The target is a hemerythrin family protein from Bacteroidia, possibly a single domain of it.

Target sequence: MIVKWTEELTVKNEKLDAEHQKWIQILNNFYEGLRDNKPKESLLELIQEMYDYTKYHFASEEEYMKSVNYPRLAEHQEKHRYFEGRIKEFYDRINDGKLVVSLEVTNFLKTWLINHIKGEDQQYSAHKG

Starting antibody Fv, each chain numbered sequentially: VH: QVQLTESGPGLVAPSQSLSITCTVSGFSLTNYDVHWVRQPPGKGLEWLVVIAFNGKKHYNSALKSRLSISKDNSKSQVFLKMNSLQTDDTAMYYCARLFFRGYWGQGTTLTVSS VL: DIELTQSPATLSVTPGDSVSLSCRASQSVSTVLHWYQQKSHESPRLLIKYASESMSGIPSRFSGSGSGTDFTLSINSVETEDFGMYFCQQGRNYPWTFGGGTKLEIK

Predicted structure:
């Protein structure tokens, strides 16, 4: 397990917190696959799962931010599109044999995910209209 | 190599209970959610219940009072129970890992008949 | 609960025709709408995930579109292997739900 959910990560929203917990589990599954020397096809499947869930979760966050008239929605969406693009880039490069799945990929995903929850997501959580 | 296999009784009398086991391989139940879906003969798909990787559960609203789900992570098994069976519970019952690639078992047929 | 209404219930076509299958949700599911194909005596097969993302190995004649409440599965130049049932499924909110299905059959 590379990331553990703690209550410090809450955005004080039950649905989004459940989504963050699932997002963390998907990252941990990818780390476990790498640690256990799973074949490339299995690791690509796990990266695809990360990509799919990231898009799902970001859609949830953007719907929430719209519903509360969060003033920095566009800036937050840009960060979302950036991360979606980075995951797809990792997938494509690994699939094409131009990048080997490594702890560097895992550490990037971990660092971005945790910093986003602790930083940007706390801002919409603190917003009261 | 992700596989799900259902094992159930086949034929059950009305008012009795259904118990079906889903045995999974190629993934851990602590990492993925497992869903149950049924399909009556000649009819559509009906989502029943999920048990999540962390043990959280969600139920079909109409069937919640009759359904229960549990799992044994160490045995890679998920257990579905349905009480008070009637003839319209006759269906193919599938377990599935639906998030992301849609891995389905082959299904097991339940017939509810006297 | 989110109700999914598929139309038409049955679609009779000649191979080579192009068709569109509709799925309408009773409330927004964003893009969390998936399409399955089911042939006789088989488990469902996921064709399209997240409204428009084709699964690996799915023929390019299949495509999906839509967001919110209105979704379409399109099949360009139907082939004989495409006949069967098609279901939409939302995964946005529990309980998850399936549409009632569209039967694609030979005219």
């Amino acid at each position: 397990m590379i990331v553990k959910w703690t209550e410090e990560l809450t955005v004080k929203n039950e649905k989004l917190d459940a989504e963050h917990q699932k997002w963390i589990q998907i990252l941990n599954n990818f780390y476990e696959g790498l640690r256990d020397n799973k074949p490339k096809e299995s690791l690509l499947e796990l990266i695809q799962e990360m990509y799919d869930y990231t898009k799902y979760h970001f859609a949830s966050e953007e719907e929430y931010m719209k519903s509360v008239n969060y003033p920095r929605l566009a800036e937050h969406q840009e960060k979302h599109r950036y991360f979606e693009g980075r995951i797809k880039e990792f997938y494509d490069r690994i699939n094409d044999g131009k990048l080997v799945v490594s702890l560097e990929v895992t550490n990037f995903l971990k660092t971005w995910l945790i910093n986003h929850i602790k930083g940007e997501d706390q801002q919409y959580s603190a917003h009261k209209g | 190599q992700v596989q799900l296999t259902e094992s159930g009784p086949g034929l059950v009398a009305p008012s009795q209970s259904l118990s079906i086991t889903c045995t999974v391989s190629g993934f851990s139940l602590t990492n993925y959610d497992v869903h149950w879906v049924r399909q009556p003969p000649g009819k559509g798909l009906e989502w029943l219940v999920v048990i999540a990787f962390n043990g959280k559960k969600h139920y079909n609203s109409a069937l919640k009072s009759r359904l229960s789900i549990s799992k044994d992570n160490s045995k890679s098994q998920v257990f579905l129970k349905m009480n008070s069976l009637q003839t319209d519970d006759t269906a193919m019952y599938y377990c599935a890992r639906l998030f992301f690639r849609g891995y389905w078992g082959q299904g097991t047929t339940l017939t509810v008949s006297s | 609960d989110i109700e999914l209404t598929q139309s038409p219930a049955t679609l009779s076509v000649t191979p080579g025709d192009s068709v569109s299958l509709s799925c309408r949700a009773s409330q927004s599911v964003s893009t969390v709408l998936h399409w399955y194909q089911q042939k006789s005596h088989e488990s469902p097969r996921l064709l399209i995930k997240y409204a428009s993302e084709s699964m690996s190995g799915i023929p390019s004649r299949f495509s999906g579109s839509g967001s919110g409440t209105d979704f379409t599965l399109s099949i360009n130049s139907v082939e004989t292997e495409d006949f069967g049932m098609y279901f939409c499924q939302q995964g946005r909110n529990y309980p998850w739900t399936f549409g009632g299905g569209t039967k694609l059959e030979i005219k």

All structures and binding outcomes here are computed predictions, not measurements.

## Variant 1: tyrosine and lysine

What happens with VH F99Y + VL S30K?

Prediction: The variant ranks far lower than the starting design, our first template. In the template, VH Phe99 in CDR-H3 rests against target Ile26 and Tyr53, while VL Ser30 in CDR-L1 hydrogen-bonds to target Glu63. The replacements add a hydroxyl and a long, charged chain, but no reliable binding pose emerges to show whether either fits.

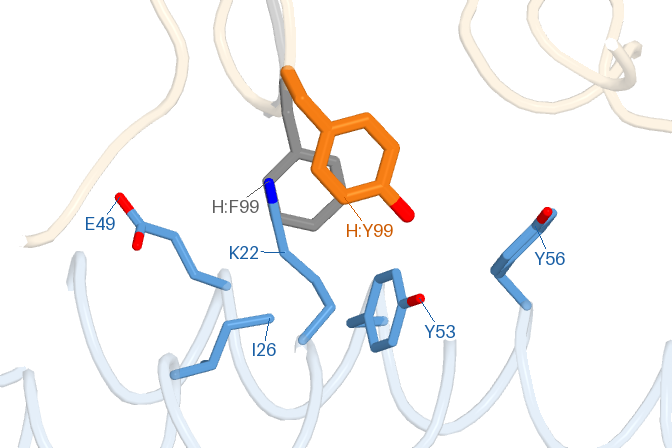
VH F99Y near target Ile26 and Tyr53, with the old side chain gray, the new one orange and target residues blue. Each close-up shows one of several predicted models, with close polar atoms joined by dashes; the text follows the consensus of the predictions, so the two can differ.

## Variant 2: smaller heavy-chain residues

How does VH T30G + Y32V + F99L fare?

Prediction: A much weaker binder is expected, and its placement is uncertain. In the template's CDR-H1, the Thr30 backbone hydrogen-bonds to target Gln25, and Tyr32 to target Glu49. Valine cannot make tyrosine's side-chain bond, leucine lacks the flat ring of Phe99, and glycine may loosen the loop. Any of these could contribute.

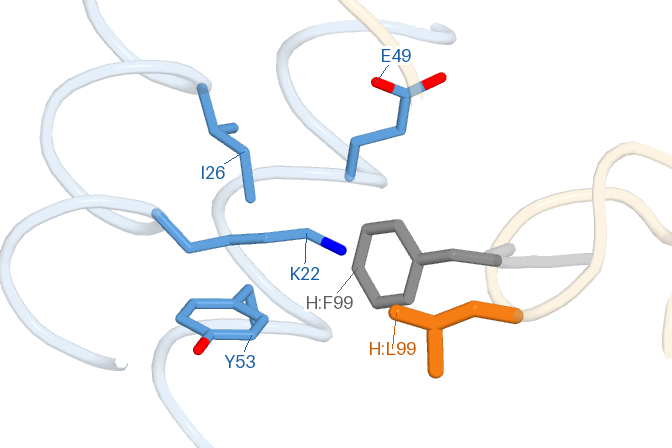
VH F99L, laid onto the template's pose, near target Ile26 and Tyr53.

## Variant 3: shifting charges

What does VH A52D + K56G + VL E53Q do?

Prediction: The modelled interface deteriorates sharply. VL Glu53 in CDR-L2 forms a salt bridge with target Lys55 but lies near the like-charged target Asp52; glutamine only grazes both. In CDR-H2, VH position 52 has no lasting contact before or after, and Gly56 gives up a faint touch on target Gln21. VH Phe99 also loses target Ile26. These modest changes do not clearly explain the drop.

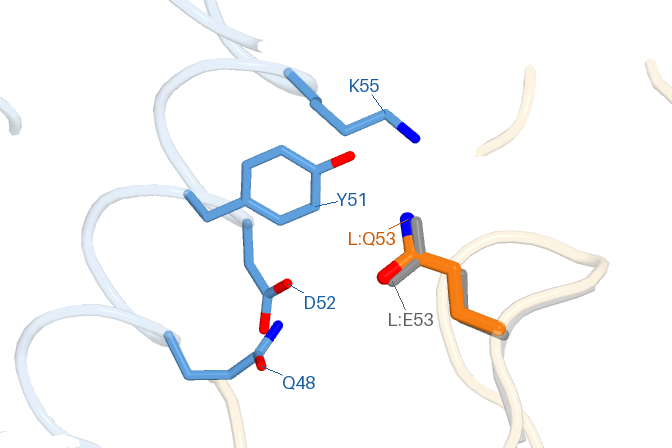
VL E53Q beside target Asp52 and Lys55.

## Variant 4: relocating aromatic rings

How about VH N31Y + D33W + F53Q?

Prediction: It ranks far below the template, with no dependable pose. VH Asn31 normally hydrogen-bonds to target Gln25, Asn29 and Glu32. VH Asp33 pairs with target Lys22, and VH Phe53 lies against target Lys22 and Gln25. Bulky rings in place of small polar groups remove the salt bridge and probably disrupt the hydrogen bonds.

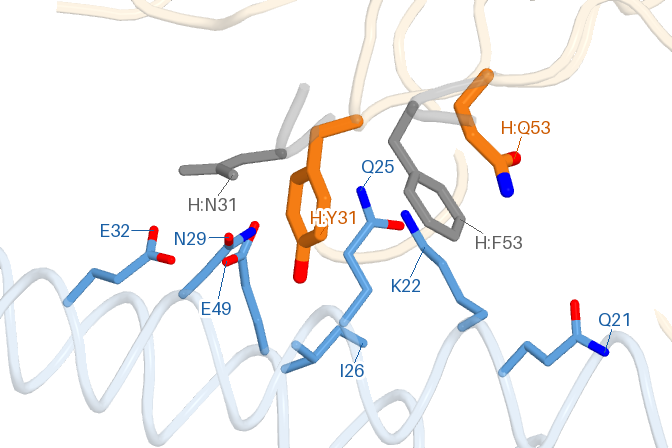
VH N31Y + F53Q near target Lys22, Gln25, Asn29 and Glu32.

## Variant 5: histidine and alanine

What follows from VH F99H + VL V32A?

Prediction: This variant is predicted to bind more tightly, and it becomes the template. VH His99 keeps the contact with target Tyr53, while VH Phe100 takes over target Ile26. VL Ala32 touches target Tyr56, as valine did, and VL Ser28 gains a hydrogen bond to target Glu63.

The backbone bond to target Gln25 passes from VH Thr30 to Asn31, whose side chain releases it, and VH Phe53 leaves target Lys22. The smaller residues may let the loops settle differently, though neither is tested alone.

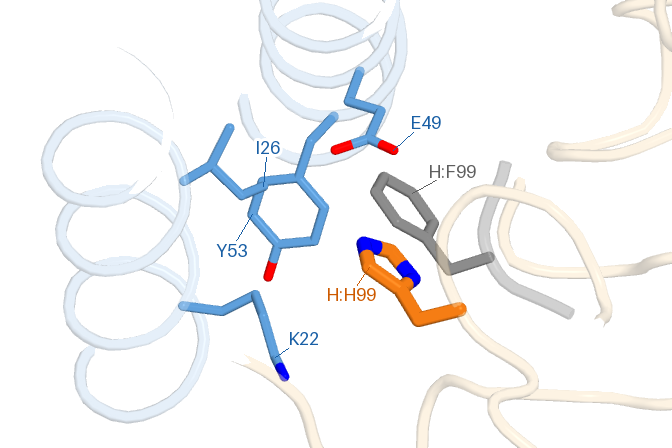
VH F99H near target Ile26 and Tyr53.

## Variant 6: three light-chain loops

Where does VL S30A + E53Q + N93L land?

Prediction: It ranks higher and is carried forward. VL Ser30 by now only brushes the target, whereas alanine sits against target Ser60. In CDR-L3, Leu93 turns a glancing contact with target Lys15 into packing, plausibly along the lysine's hydrocarbon stem. VL Gln53 trades the salt bridge to target Lys55 for contact with target Asp52, free of charge repulsion. E53Q also appears in variant 3, so its value depends on context or is masked by its companions.

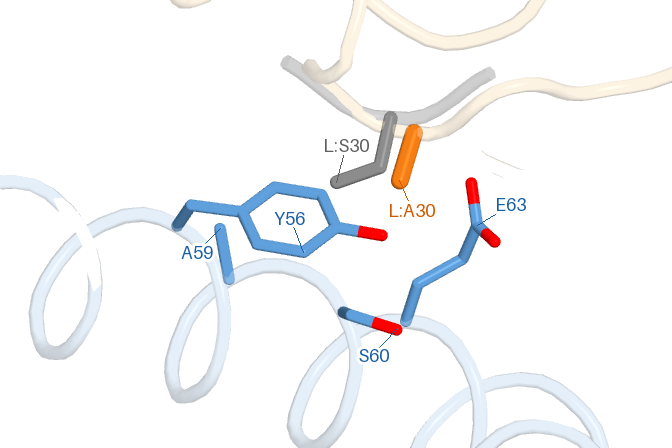
VL S30A near target Ser60 and Glu63.

## Variant 7: a trio of leucines

What is the effect of VH N31L + Y103L + VL A32L?

Prediction: Binding is expected to be much weaker, and the complex cannot be placed with confidence. Leucine cannot reproduce the side-chain hydrogen bonds from VH Asn31 to target Asn29 and Glu32, or from VH Tyr103 to target Glu45. At VL position 32, it may also crowd target Tyr56.

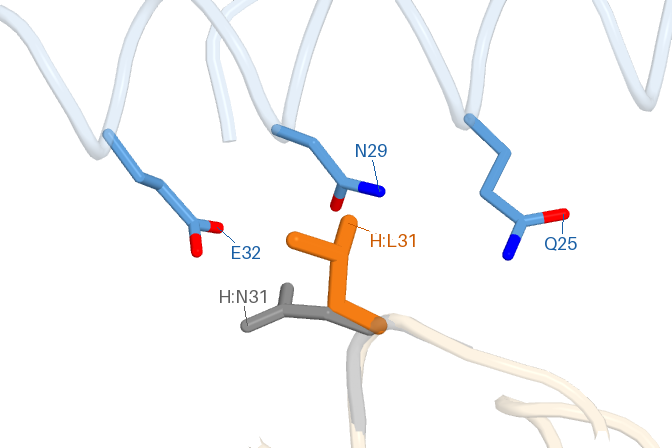
VH N31L, laid onto the template's pose, near target Gln25, Asn29 and Glu32.

## Variant 8: arginine and proline

How does the design respond to VH F53R + VL S28P?

Prediction: It falls far down the ranking and has no trustworthy pose. Arginine puts a flexible, charged chain where VH Phe53 lies against target Gln25. Proline removes the VL Ser28 hydroxyl that bonds to target Glu63 and constrains the backbone. Either could be responsible.

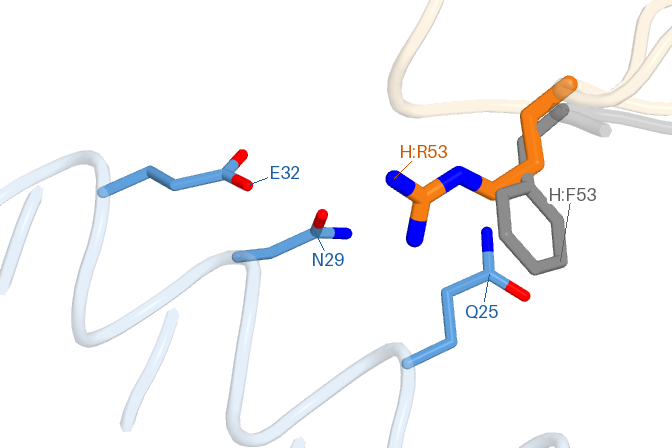
VH F53R near target Gln25, Asn29 and Glu32.

## Variant 9: CDR-H3 and the framework

What comes of VH F100V + VL K49Y?

Prediction: The ranking is essentially unchanged, so the template stays. VH Val100 contacts target Glu49, as phenylalanine does. In the VL framework, Tyr49 replaces lysine's salt bridge to target Asp52 with a hydrogen bond and still lies against it, while VL Gln53 loses that residue. This looks like an even trade.

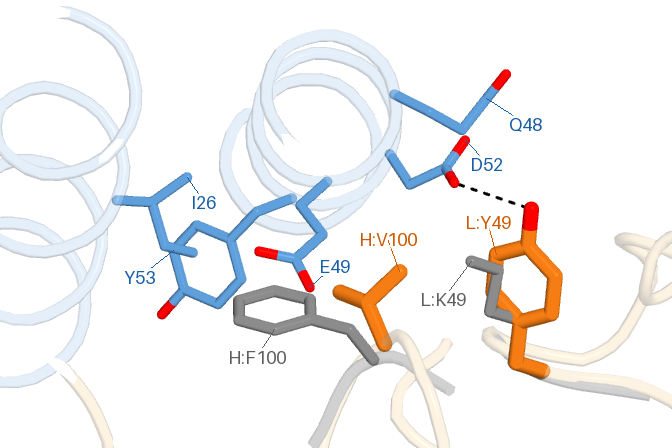
VH F100V + VL K49Y near target Glu49 and Asp52.

## Variant 10: isoleucine and asparagine

What do we get from VL A32I + Q53N?

Prediction: The variant is predicted to bind far more weakly. VL Ile32 still meets target Tyr56, but the shorter Asn53 no longer holds target Asp52. VH Arg101 loses its salt bridge to target Glu45, and VL Ala30 leaves target Ser60. Meanwhile, VH Phe53 regains target Lys22, and VH Asn31 bonds to target Gln25 by side chain instead of backbone. Such scattered changes suggest that the bulkier isoleucine may shift the whole Fv.

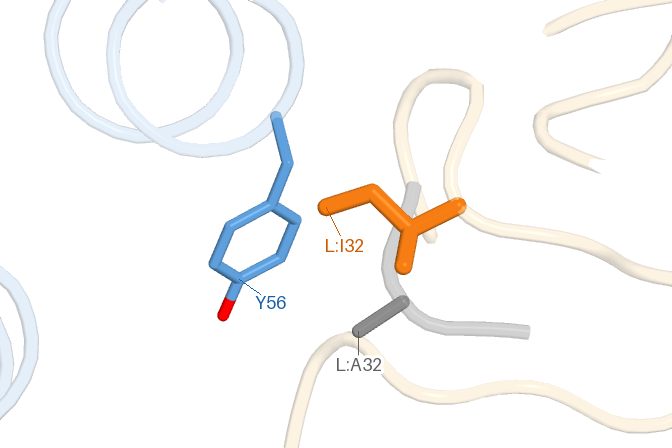
VL A32I beside target Tyr56.

## Variant 11: within CDR-H3

How does VH F100V + G102S compare?

Prediction: It ranks about level with the template and is not kept. VH Val100 retains target Glu49 and adds target Tyr53, which VH His99 loses. VH Tyr32 loses its hydrogen bond to target Glu49, and neither glycine nor serine at VH position 102 engages the target. Together with variant 9, this suggests that VH position 100 does not need a ring.

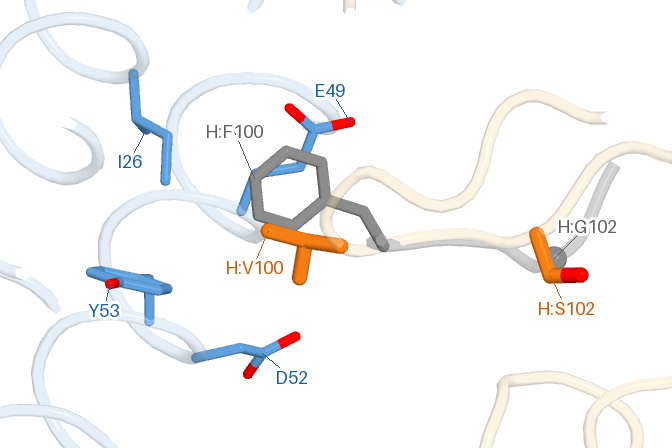
VH F100V + G102S near target Glu49 and Tyr53.

## Variant 12: aliphatic side chains

What about VH Y32I + F53L + VL S28A?

Prediction: The modelled interface deteriorates badly, leaving no convincing pose. The replacements remove the hydroxyls linking VH Tyr32 to target Glu49 and VL Ser28 to target Glu63, along with the ring against target Gln25. Hydrocarbon chains probably suit these polar partners poorly.

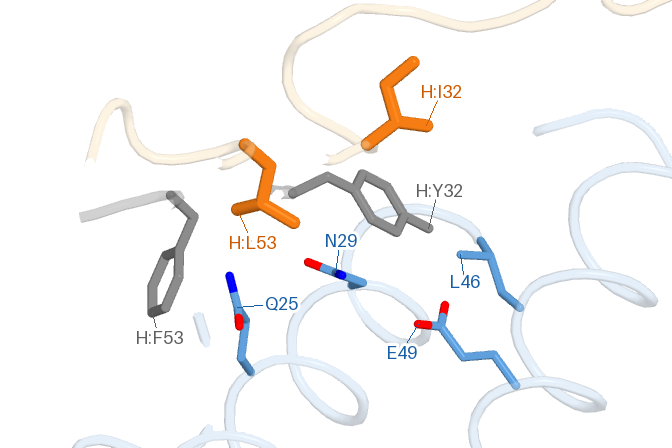
VH Y32I + F53L near target Gln25 and Glu49.

## Variant 13: CDR-H2 and the framework

What results from VH A52E + VL K49Y?

Prediction: A stronger binder is expected, and it becomes the template. As in variant 9, VL Tyr49 exchanges the salt bridge to target Asp52 for a hydrogen bond and stays in contact, while VL Gln53 loses its hold. VH Glu52, like alanine, has no persistent target contact. Since K49Y brings no net gain alongside F100V, the glutamate may help indirectly, but the contacts do not explain the improvement.

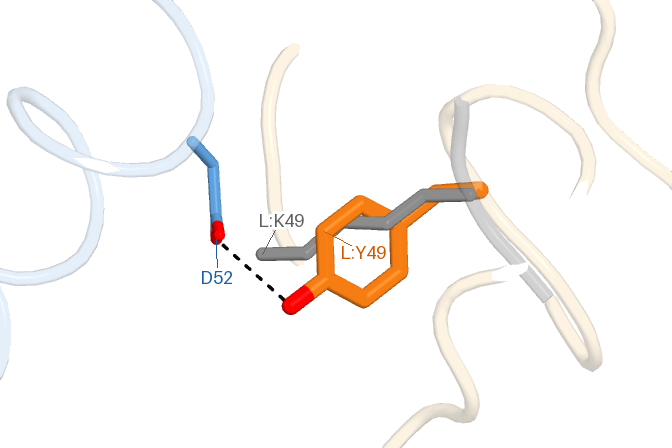
VL K49Y beside target Asp52.

## Variant 14: two threonines

What happens with VH Y32T + VL S28T?

Prediction: The variant ranks far lower, and its pose is unresolved. Both positions keep a hydroxyl. However, threonine is probably too short to replace the bond and contact between VH Tyr32 and target Glu49, and its extra methyl could disturb the bond from VL Ser28 to target Glu63.

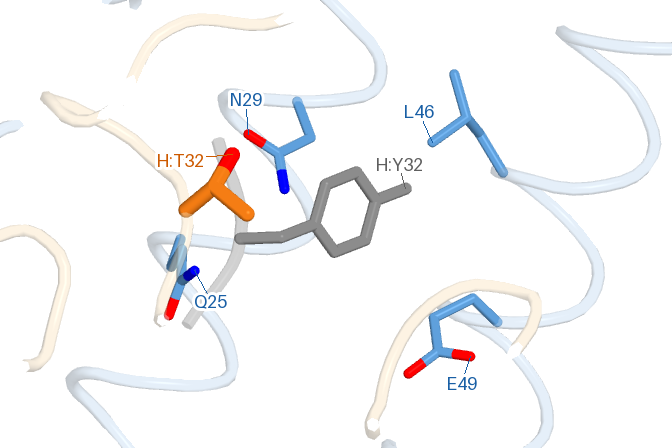
VH Y32T near target Leu46 and Glu49.

## The resulting design

Variant 13 is the best overall, ranking far above the start with a confidently modelled interface. It carries VH A52E + F99H and VL S30A + V32A + K49Y + E53Q + N93L.

Final sequence: VH: QVQLTESGPGLVAPSQSLSITCTVSGFSLTNYDVHWVRQPPGKGLEWLVVIEFNGKKHYNSALKSRLSISKDNSKSQVFLKMNSLQTDDTAMYYCARLHFRGYWGQGTTLTVSS VL: DIELTQSPATLSVTPGDSVSLSCRASQSVATALHWYQQKSHESPRLLIYYASQSMSGIPSRFSGSGSGTDFTLSINSVETEDFGMYFCQQGRLYPWTFGGGTKLEIK

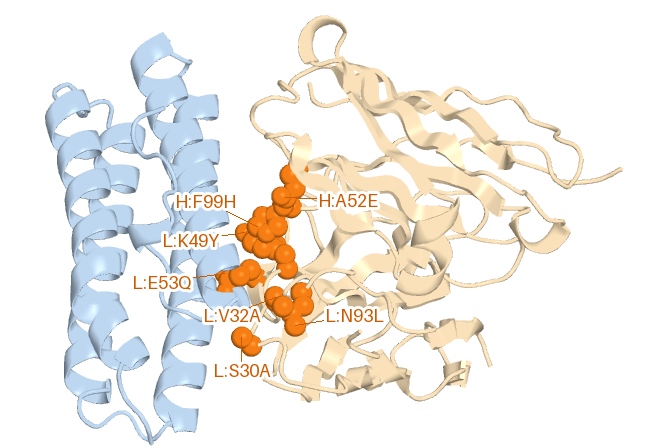
The final complex, with the target pale blue, the binder pale orange and the changed side chains as orange spheres.

## What this target wants

The predictions favor polar partners for this helical, charged surface. VH Asp33 pairs with target Lys22, VH Arg97 with Glu49, VH Arg101 with Glu45, and VL Arg92 with Glu19 and Glu63. Hydrogen bonds run from VH Asn31 to target Gln25, Asn29 and Glu32, from VH Tyr32 to Glu49, and from VL Ser28 to Glu63.

Rings provide much of the packing: VH Phe53 against target Gln25, VH His99 and Phe100 around Lys22, Ile26 and Tyr53, and VL Tyr49 and Tyr50 around Asp52 and Tyr56. Valine is tolerated at VH position 100. The favored light chain has small alanines at positions 30 and 32, neutral glutamine at 53, and leucine at 93 against target Lys15.

The predictions argue against enlarging VL position 32 to leucine or isoleucine, and against replacing VH Asn31, Tyr32, Phe53 or VL Ser28. Every variant that does so ranks far lower, although each changes several residues, so these cautions remain inferences.